User: A lysine on one of the target's strands sits between a leucine-bearing loop and a helix in this binding site. How does the starting nanobody meet it? The target is excinuclease ABC subunit C from Verrucomicrobiota, possibly just one domain of it.

Target sequence: MYYVYLIESLAAQRKRYIGMTTDLKQRLQEHNEGKSSHTSKFRPWKLITYIAFTRQAKAEAFERYLKSGSGHAFANKRLW

Starting nanobody: QVQLVESGGGSVQAGGSLRLSCAASGKSLSLYDAGWFRQAPGKEREGVAALFGDFDYLYYADSVKGRFTVSLDNAKNTVYLQMNSLKPEDTALYYCAAYAVVRGSRSPPPKEYYWGQGTQVTVSA

Folding the sequences together gives this model.
């Protein structure tokens, strides 16, 4: 399984992060243990949404979509 | 509605201990995620310790690792923060936050984050 996941910082800045992984539990632990430079400053992180794909190419395409202007608007309305 | 009530704050000398409690009230309740946050004057709120029910993960801020322990008593719907070896830098207003699900409500049950009003912890040198 290939997961596109949406996490939100519980810190005062309310930062949001979108990523992809094959091991959701391990990846969330890495974010909260400070092992990712993009997310370590804003710990702790809460999982908001994830979407599982059987095909890697579909997960990659969806992650790129969510990071685009139209995908960002869709995510704000439907996923966050 | 779920209400969170913090208690156990107070004044203590450096090296001392305090135990904070956060009681959640409501109908038949399950705490899913729960944690403690703190805010000192002029600073942003920061996460101190949390329980994430998914994956049984415990979070601790680097500044409190080895000194603070977060725990949950689901039977009492209460989250605890045991604070040992307290330092003046730990002085802050401590907030409880919890993600709760009301059992026996609609399907899917409504889910929300709830915040307490805070309890003051003051650690003197």
């Amino acid at each position: 399984m290939y997961y596109v996941y949406l996490i939100e910082s519980l810190a005062a800045q309310r930062k949001r992060y979108i990523g992809m992984t094959t091991d959701l539990k391990q990846r969330l632990q890495e974010h909260n243990e400070g092992k990712s430079s993009h997310t370590s400053k804003f710990r702790p992180w809460k999982l908001i949404t994830y979407i599982a794909f059987t095909r890697q190419a579909k997960a990659e395409a969806f992650e790129r979509y969510l990071k685009s202007g139209s995908g960002h608007a869709f995510a704000n309305k439907r996923l966050w | 509605q779920v209400q969170l009530v913090e208690s156990g704050g107070g004044s203590v000398q450096a090296g001392g201990s305090l135990r904070l409690s956060c009681a959640a009230s409501g109908k038949s309740l399950s705490l899913y995620d729960a944690g403690w946050f703190r805010q000192a004057p002029g600073k942003e709120r920061e996460g101190v310790a949390a329980l994430f029910g998914d994956f049984d993960y415990l979070y601790y801020a680097d500044s409190v690792k080895g000194r603070f322990t977060v725990s949950l008593d689901n039977a009492k719907n209460t989250v605890y923060l045991q604070m040992n070896s307290l330092k003046p830098e730990d002085t802050a207003l401590y907030y409880c936050a919890a993600y709760a699900v009301v059992r026996g409500s609609r399907s899917p049950p409504p889910k929300e984050y709830y915040w307490g009003q805070g309890t003051q912890v003051t650690v003197s040198a």

Model: All structures and outcomes here are computed, not measured. Numbering runs sequentially along each chain rather than by an antibody scheme.

That lysine is target K46, and it forms a salt bridge with binder D33 in CDR1. In CDR2, F52 lies against the target's L10 and P44, while F55, Y57 and Y59 line the helix from K25 to N32, with Y59 also reaching R43 and P44. From the framework, F37 touches target L10 and D62 pairs with target R43.

User: Call the best design so far the template. What does P108G in CDR3 do to it?

Model: Predicted affinity rises, and P108G enters the template. Neither proline nor glycine holds a steady contact with the target, so contacts don't explain the gain. Glycine may let the loop settle more comfortably.

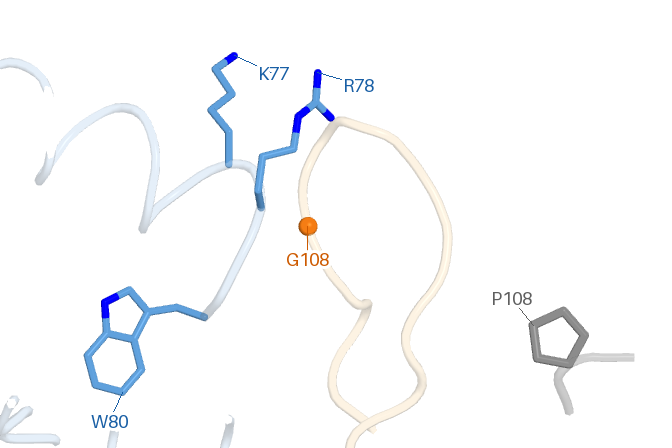
P108G near target K77, R78 and W80, with the old binder laid onto the new pose; in close-ups the old side chain is gray, the new one orange and target residues blue. Each close-up shows one of several predicted models, with close polar atoms joined by dashes; the discussion ignores those that don't recur across predictions.

User: What about F55Q/Y99V?

Model: The pair is strongly disfavored by the calculation. Binder F55 rests against target L24, K25, L28 and L47, and Y99 in CDR3 against L10 and K46. With both rings gone, no reliable binding arrangement emerges, and the loss can't be assigned to either mutation.

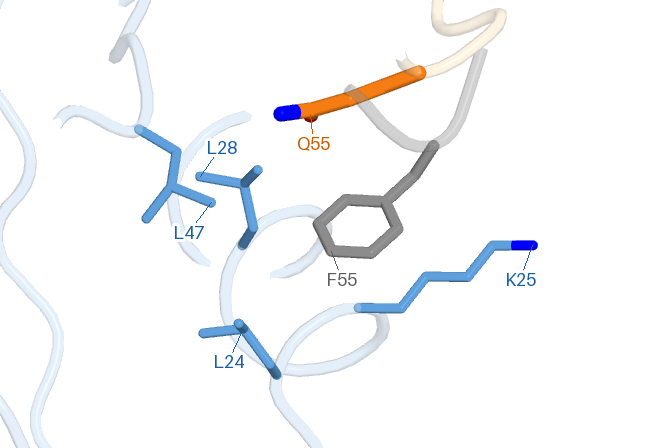
F55Q laid onto the earlier pose, with target L24, K25, L28 and L47.

User: And Y59N/K111G?

Model: This comes out far behind in the prediction, with no trustworthy placement of the nanobody. In the template, Y59 spans target N32, R43 and P44, while K111 in CDR3 forms a salt bridge with target E8, though near the like charges of R14 and R16. Either loss could matter.

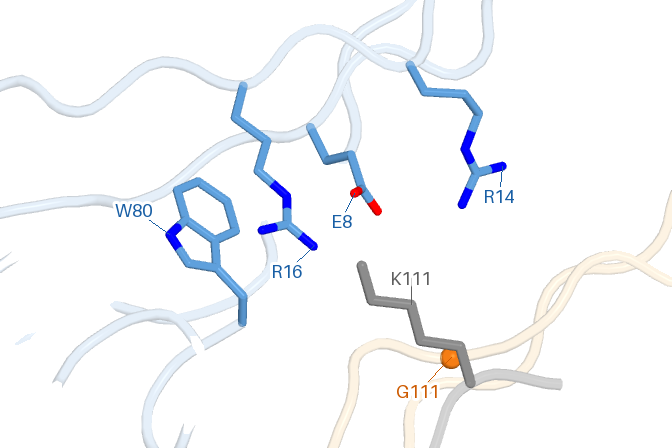
K111G laid onto the earlier pose, with target E8, R14, R16 and W80.

User: How does F55L fare by itself?

Model: The modelled interaction gets much weaker, and the complex is no longer predicted with confidence. Leucine is hydrophobic too, so the target's L24, L28 and L47 seem to need something more specific, probably phenylalanine's broad, flat ring.

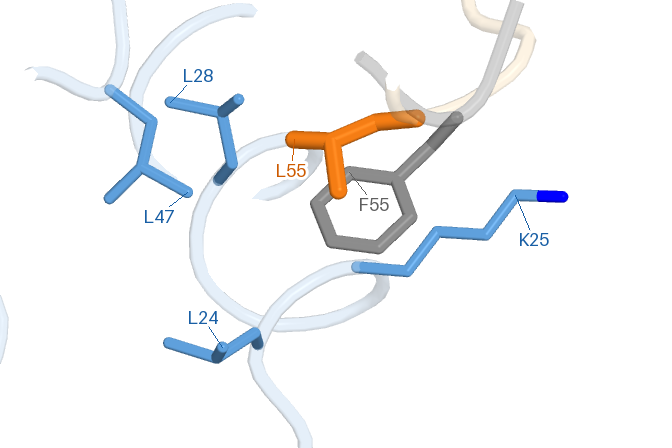
F55L beside target L24, K25, L28 and L47.

User: What happens with F52S?

Model: Predicted affinity falls sharply. In the template, F52 covers target L10, P44 and K46, whereas the serine variant finds no convincing pose. A small polar side chain probably leaves that largely nonpolar surface uncovered.

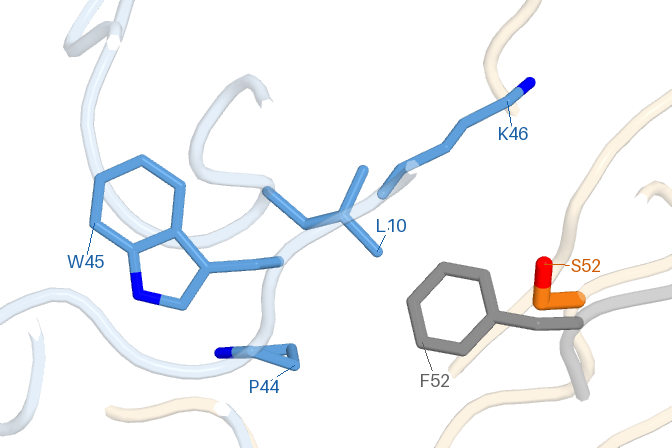
F52S with target L10, P44, W45 and K46.

User: And Y57Q, also in CDR2?

Model: Predicted affinity is about unchanged, so the template keeps Y57. Tyrosine lies along target Q29 and N32, while glutamine only grazes K25, L28 and Q29. This ring's contact with the polar part of the helix appears to contribute little.

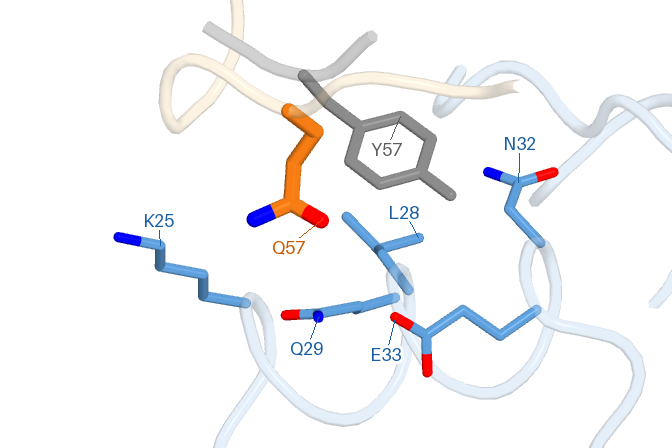
Y57Q with target K25, L28, Q29, N32 and E33.

User: What does F55I do?

Model: It is disfavored by the calculation. Isoleucine still touches target K25 and L28 but loses L24 and L47, which suggests that the shorter, branched side chain can't reach across the patch.

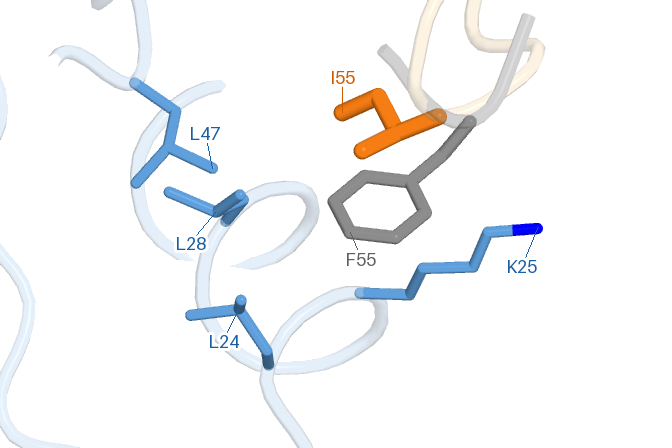
F55I with target L24, K25, L28 and L47.

User: What about F52M?

Model: This mutation is expected to enhance affinity, and it joins P108G in the template. Methionine keeps the contacts with target L10 and K46 but drops P44. Nearby, binder D33 now rests against K46 and D54 gains a salt bridge to it, while binder Y113 loses contact with target R14. A flexible hydrophobic chain may cover the surface while leaving the aspartates room to close around the lysine.

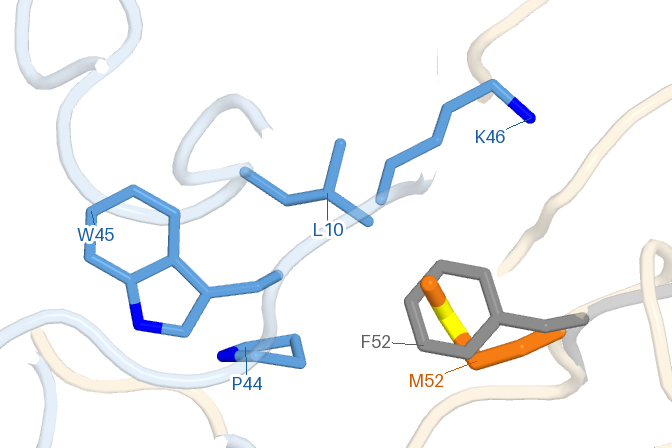
F52M with target L10, P44, W45 and K46.

User: How does F55I behave with M52 in place?

Model: The modelled interaction gets far weaker. Of phenylalanine's hydrophobic contacts, isoleucine keeps only target L28, and it adds a backbone hydrogen bond to Q29. Binder D56 gains a salt bridge with target K25 and Y57 reaches E33, but these apparently can't replace the ring's fit.

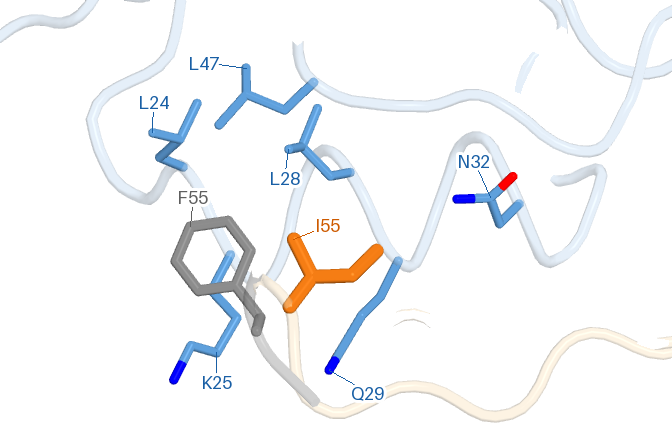
F55I with target L24, K25, L28, Q29, N32 and L47.

User: What is the outcome for D54A in CDR2?

Model: Predicted affinity drops steeply. The salt bridge to target K46 disappears, alanine touches L47 instead, and the pose shifts. Binder Y113 picks up K46, but M52 loses it, F37 leaves target A11 and Y99 leaves L10. The aspartate seems to help hold the whole nanobody in position.

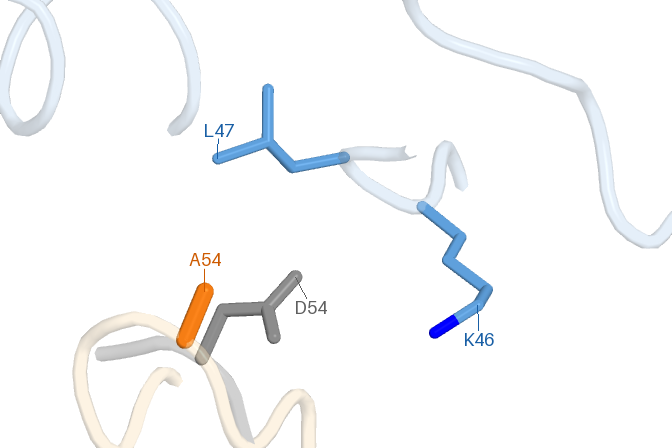
D54A with target K46 and L47.

User: And A34T in CDR1?

Model: It comes out level in the prediction and isn't carried forward. Neither residue has a steady contact with the target, and the extra bulk appears to be tolerated.

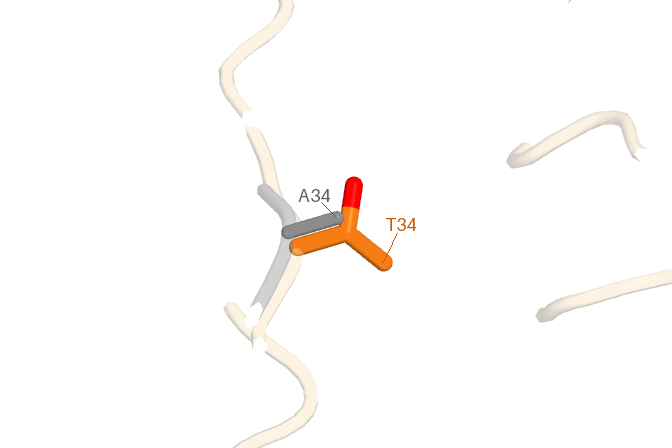
A34T, with no target residue close enough to be drawn.

User: What does Y99K do?

Model: The modelled interaction stays about as strong, so the template retains Y99. Tyrosine touches target L10, whereas lysine lies against Q13 and hydrogen-bonds to the backbone of S9, A12 and Q13. The pose shifts: binder M52 reaches target W45, R103 bonds to the N76 backbone, and R106 nears the like-charged R78. Meanwhile D54 loses its bridge to K46, and F55 leaves K25 and L28. The gains and losses seem to cancel.

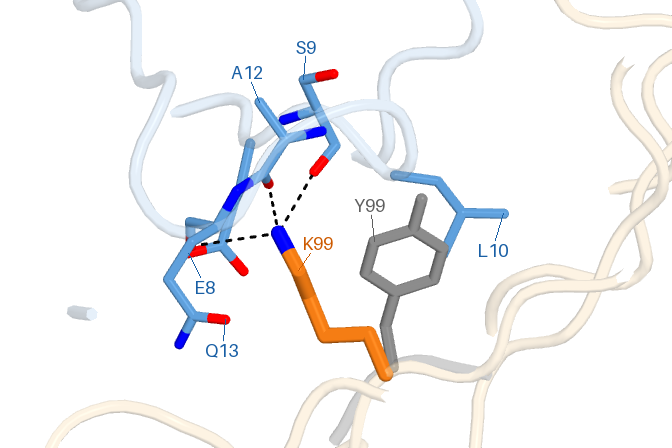
Y99K with target E8, S9, L10, A12 and Q13, the old binder laid onto the new pose.

User: How about D54W?

Model: The calculation strongly disfavors it. Tryptophan reaches target L24 and L47 but gives up the salt bridge with K46. Since both a small and a large uncharged replacement fare poorly, the charge is probably what counts here.

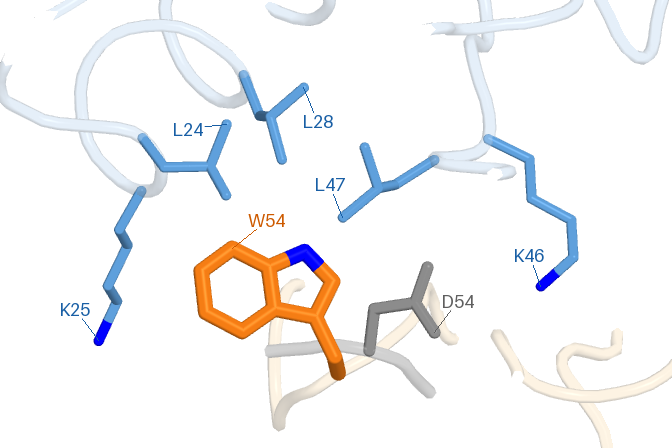
D54W with target L24, K25, L28, K46 and L47.

User: And Y99W?

Model: It is expected to reduce affinity. Tryptophan keeps target L10 and adds K46, but binder D33 no longer rests against K46, and M52 loses both L10 and K46. The larger ring appears to crowd out its neighbors.

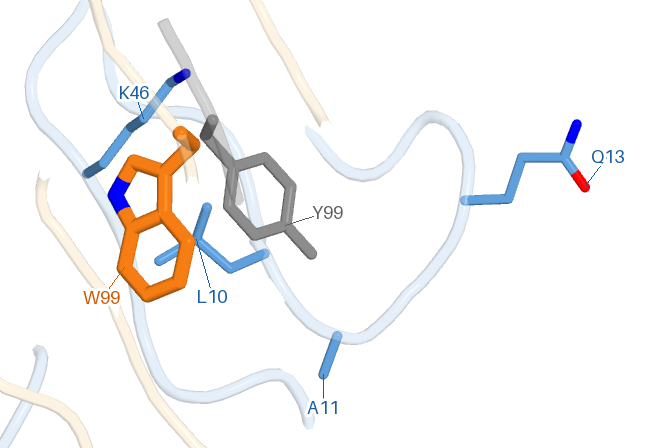
Y99W with target L10, A11, Q13 and K46.

User: What happens with L31I/P110N, in CDR1 and CDR3?

Model: The pair comes out ahead in the prediction, and both mutations enter the template. Neither position steadily touches the target, before or after. Elsewhere, binder D54 and V101 now lie against target K46, and P109 against I48. The loops may be seated better, though neither mutation can be credited alone.

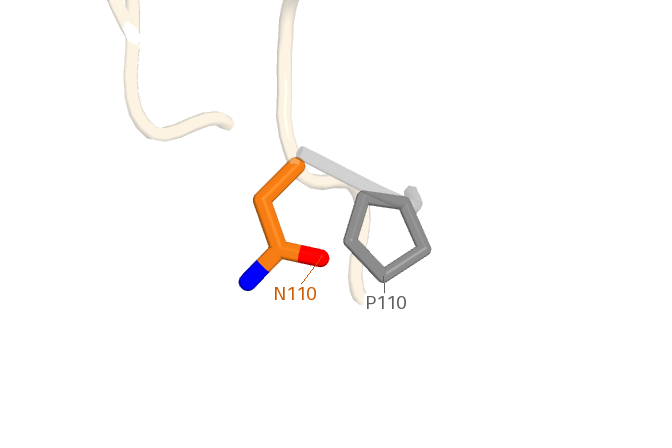
P110N, with no target residue close enough to be drawn.

User: How does D54A fare on this template?

Model: Predicted affinity again falls a long way. Here D54 touches target L28, K46 and L47, bridges to K46 and hydrogen-bonds to the L47 backbone, while alanine merely touches L47. Binder Y113 gains L10 and K46, but Y99 loses L10, framework R45 loses its hydrogen bond to the target's A11 backbone, and D62 its bridge to R43. Once more, the disruption spreads well beyond the mutated residue.

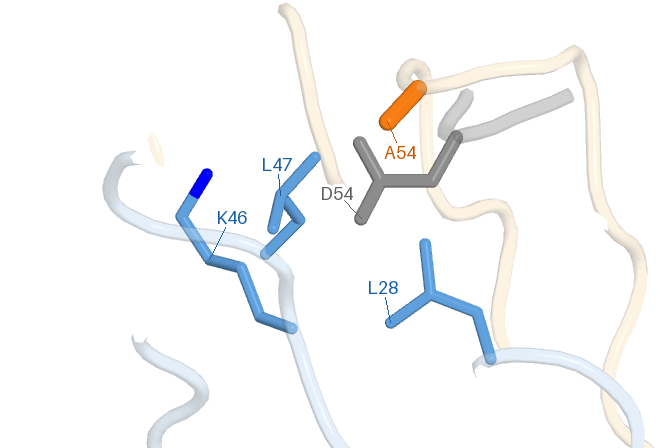
D54A with target L28, K46 and L47.

User: What about Y59I/P109V?

Model: Together they are expected to reduce affinity greatly, and the binding mode becomes uncertain. The step replaces both the ring against target N32, R43 and P44 and the CDR3 proline against I48, L79 and W80. Their separate effects are unknown.

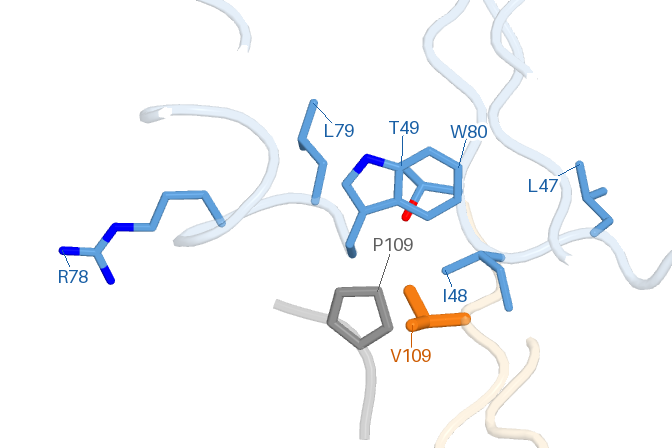
P109V laid onto the earlier pose, with target L47, I48, T49, R78, L79 and W80.

User: And Y59V/Y99I?

Model: This variant falls far behind in the prediction and has no dependable pose. Branched aliphatic side chains may be poor substitutes for Y59 against target N32, R43 and P44, or for Y99 against L10 and K46. The step doesn't separate the two.

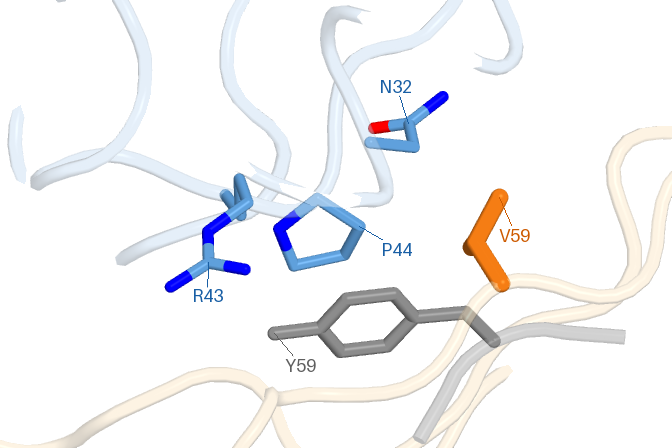
Y59V with target N32, R43 and P44.

User: What does Y99E do?

Model: The modelled interaction weakens greatly, leaving no credible arrangement of the complex. Glutamate removes the ring from target L10 and K46 and brings negative charge near target E8 and binder D33. Repulsion could explain why it fares so much worse than lysine, which finds backbone partners in the target's loop.

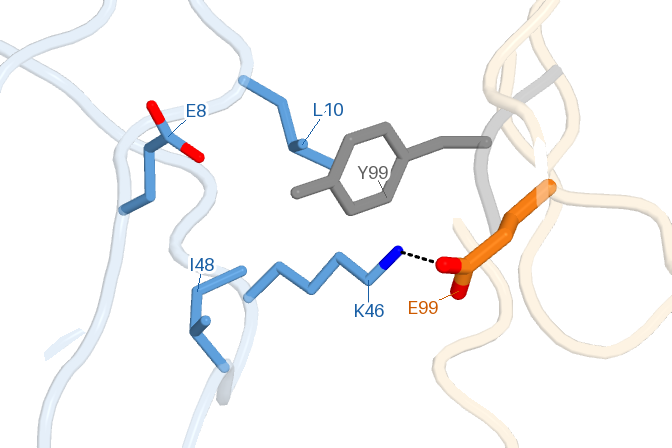
Y99E with target E8, L10, K46 and I48.

User: Which design is best overall?

Model: It is the template carrying L31I/F52M/P108G/P110N. It comes out far ahead of the start in the prediction, with a confidently modelled interface. Of the mutated residues, only M52 steadily touches the target, here at L10, P44 and K46.

Final nanobody: QVQLVESGGGSVQAGGSLRLSCAASGKSLSIYDAGWFRQAPGKEREGVAALMGDFDYLYYADSVKGRFTVSLDNAKNTVYLQMNSLKPEDTALYYCAAYAVVRGSRSGPNKEYYWGQGTQVTVSA

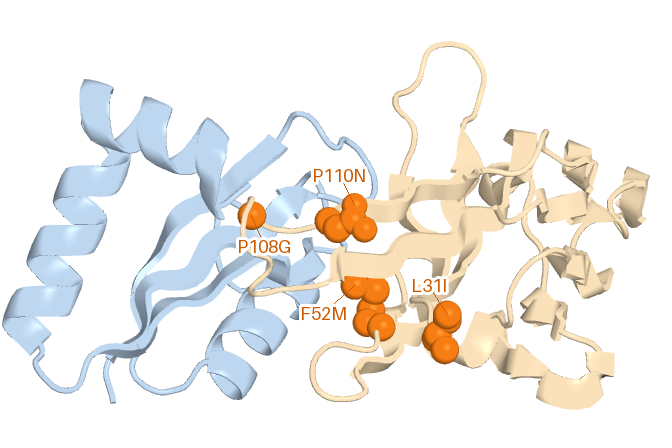
The whole final complex, with the target pale blue, the binder pale orange and the side chains that differ from the start as orange spheres.

User: So what does this target want from a binder?

Model: The predictions favor surrounding target K46, with binder D33 and D54 pairing with its charge and M52, Y99 and V101 lying along its side chain. Position 52 needs hydrophobic bulk against target L10, with methionine preferred to phenylalanine. Position 55 does best with phenylalanine against the leucines of the target's helix. Tyrosine suits position 99, although lysine matches it in a shifted pose.

Y59 is worth keeping against target N32, R43 and P44, though it only ever changes alongside another residue. The same caution applies to binder P109 against target I48, L79 and W80, and to K111 with target E8. Positions 34 and 57 tolerate the substitutions tried, and changes to loop residues outside the contact surface can raise predicted affinity.

The calculations argue against an uncharged residue at 54, leucine or isoleucine at 55, serine at 52, and tryptophan or glutamate at 99.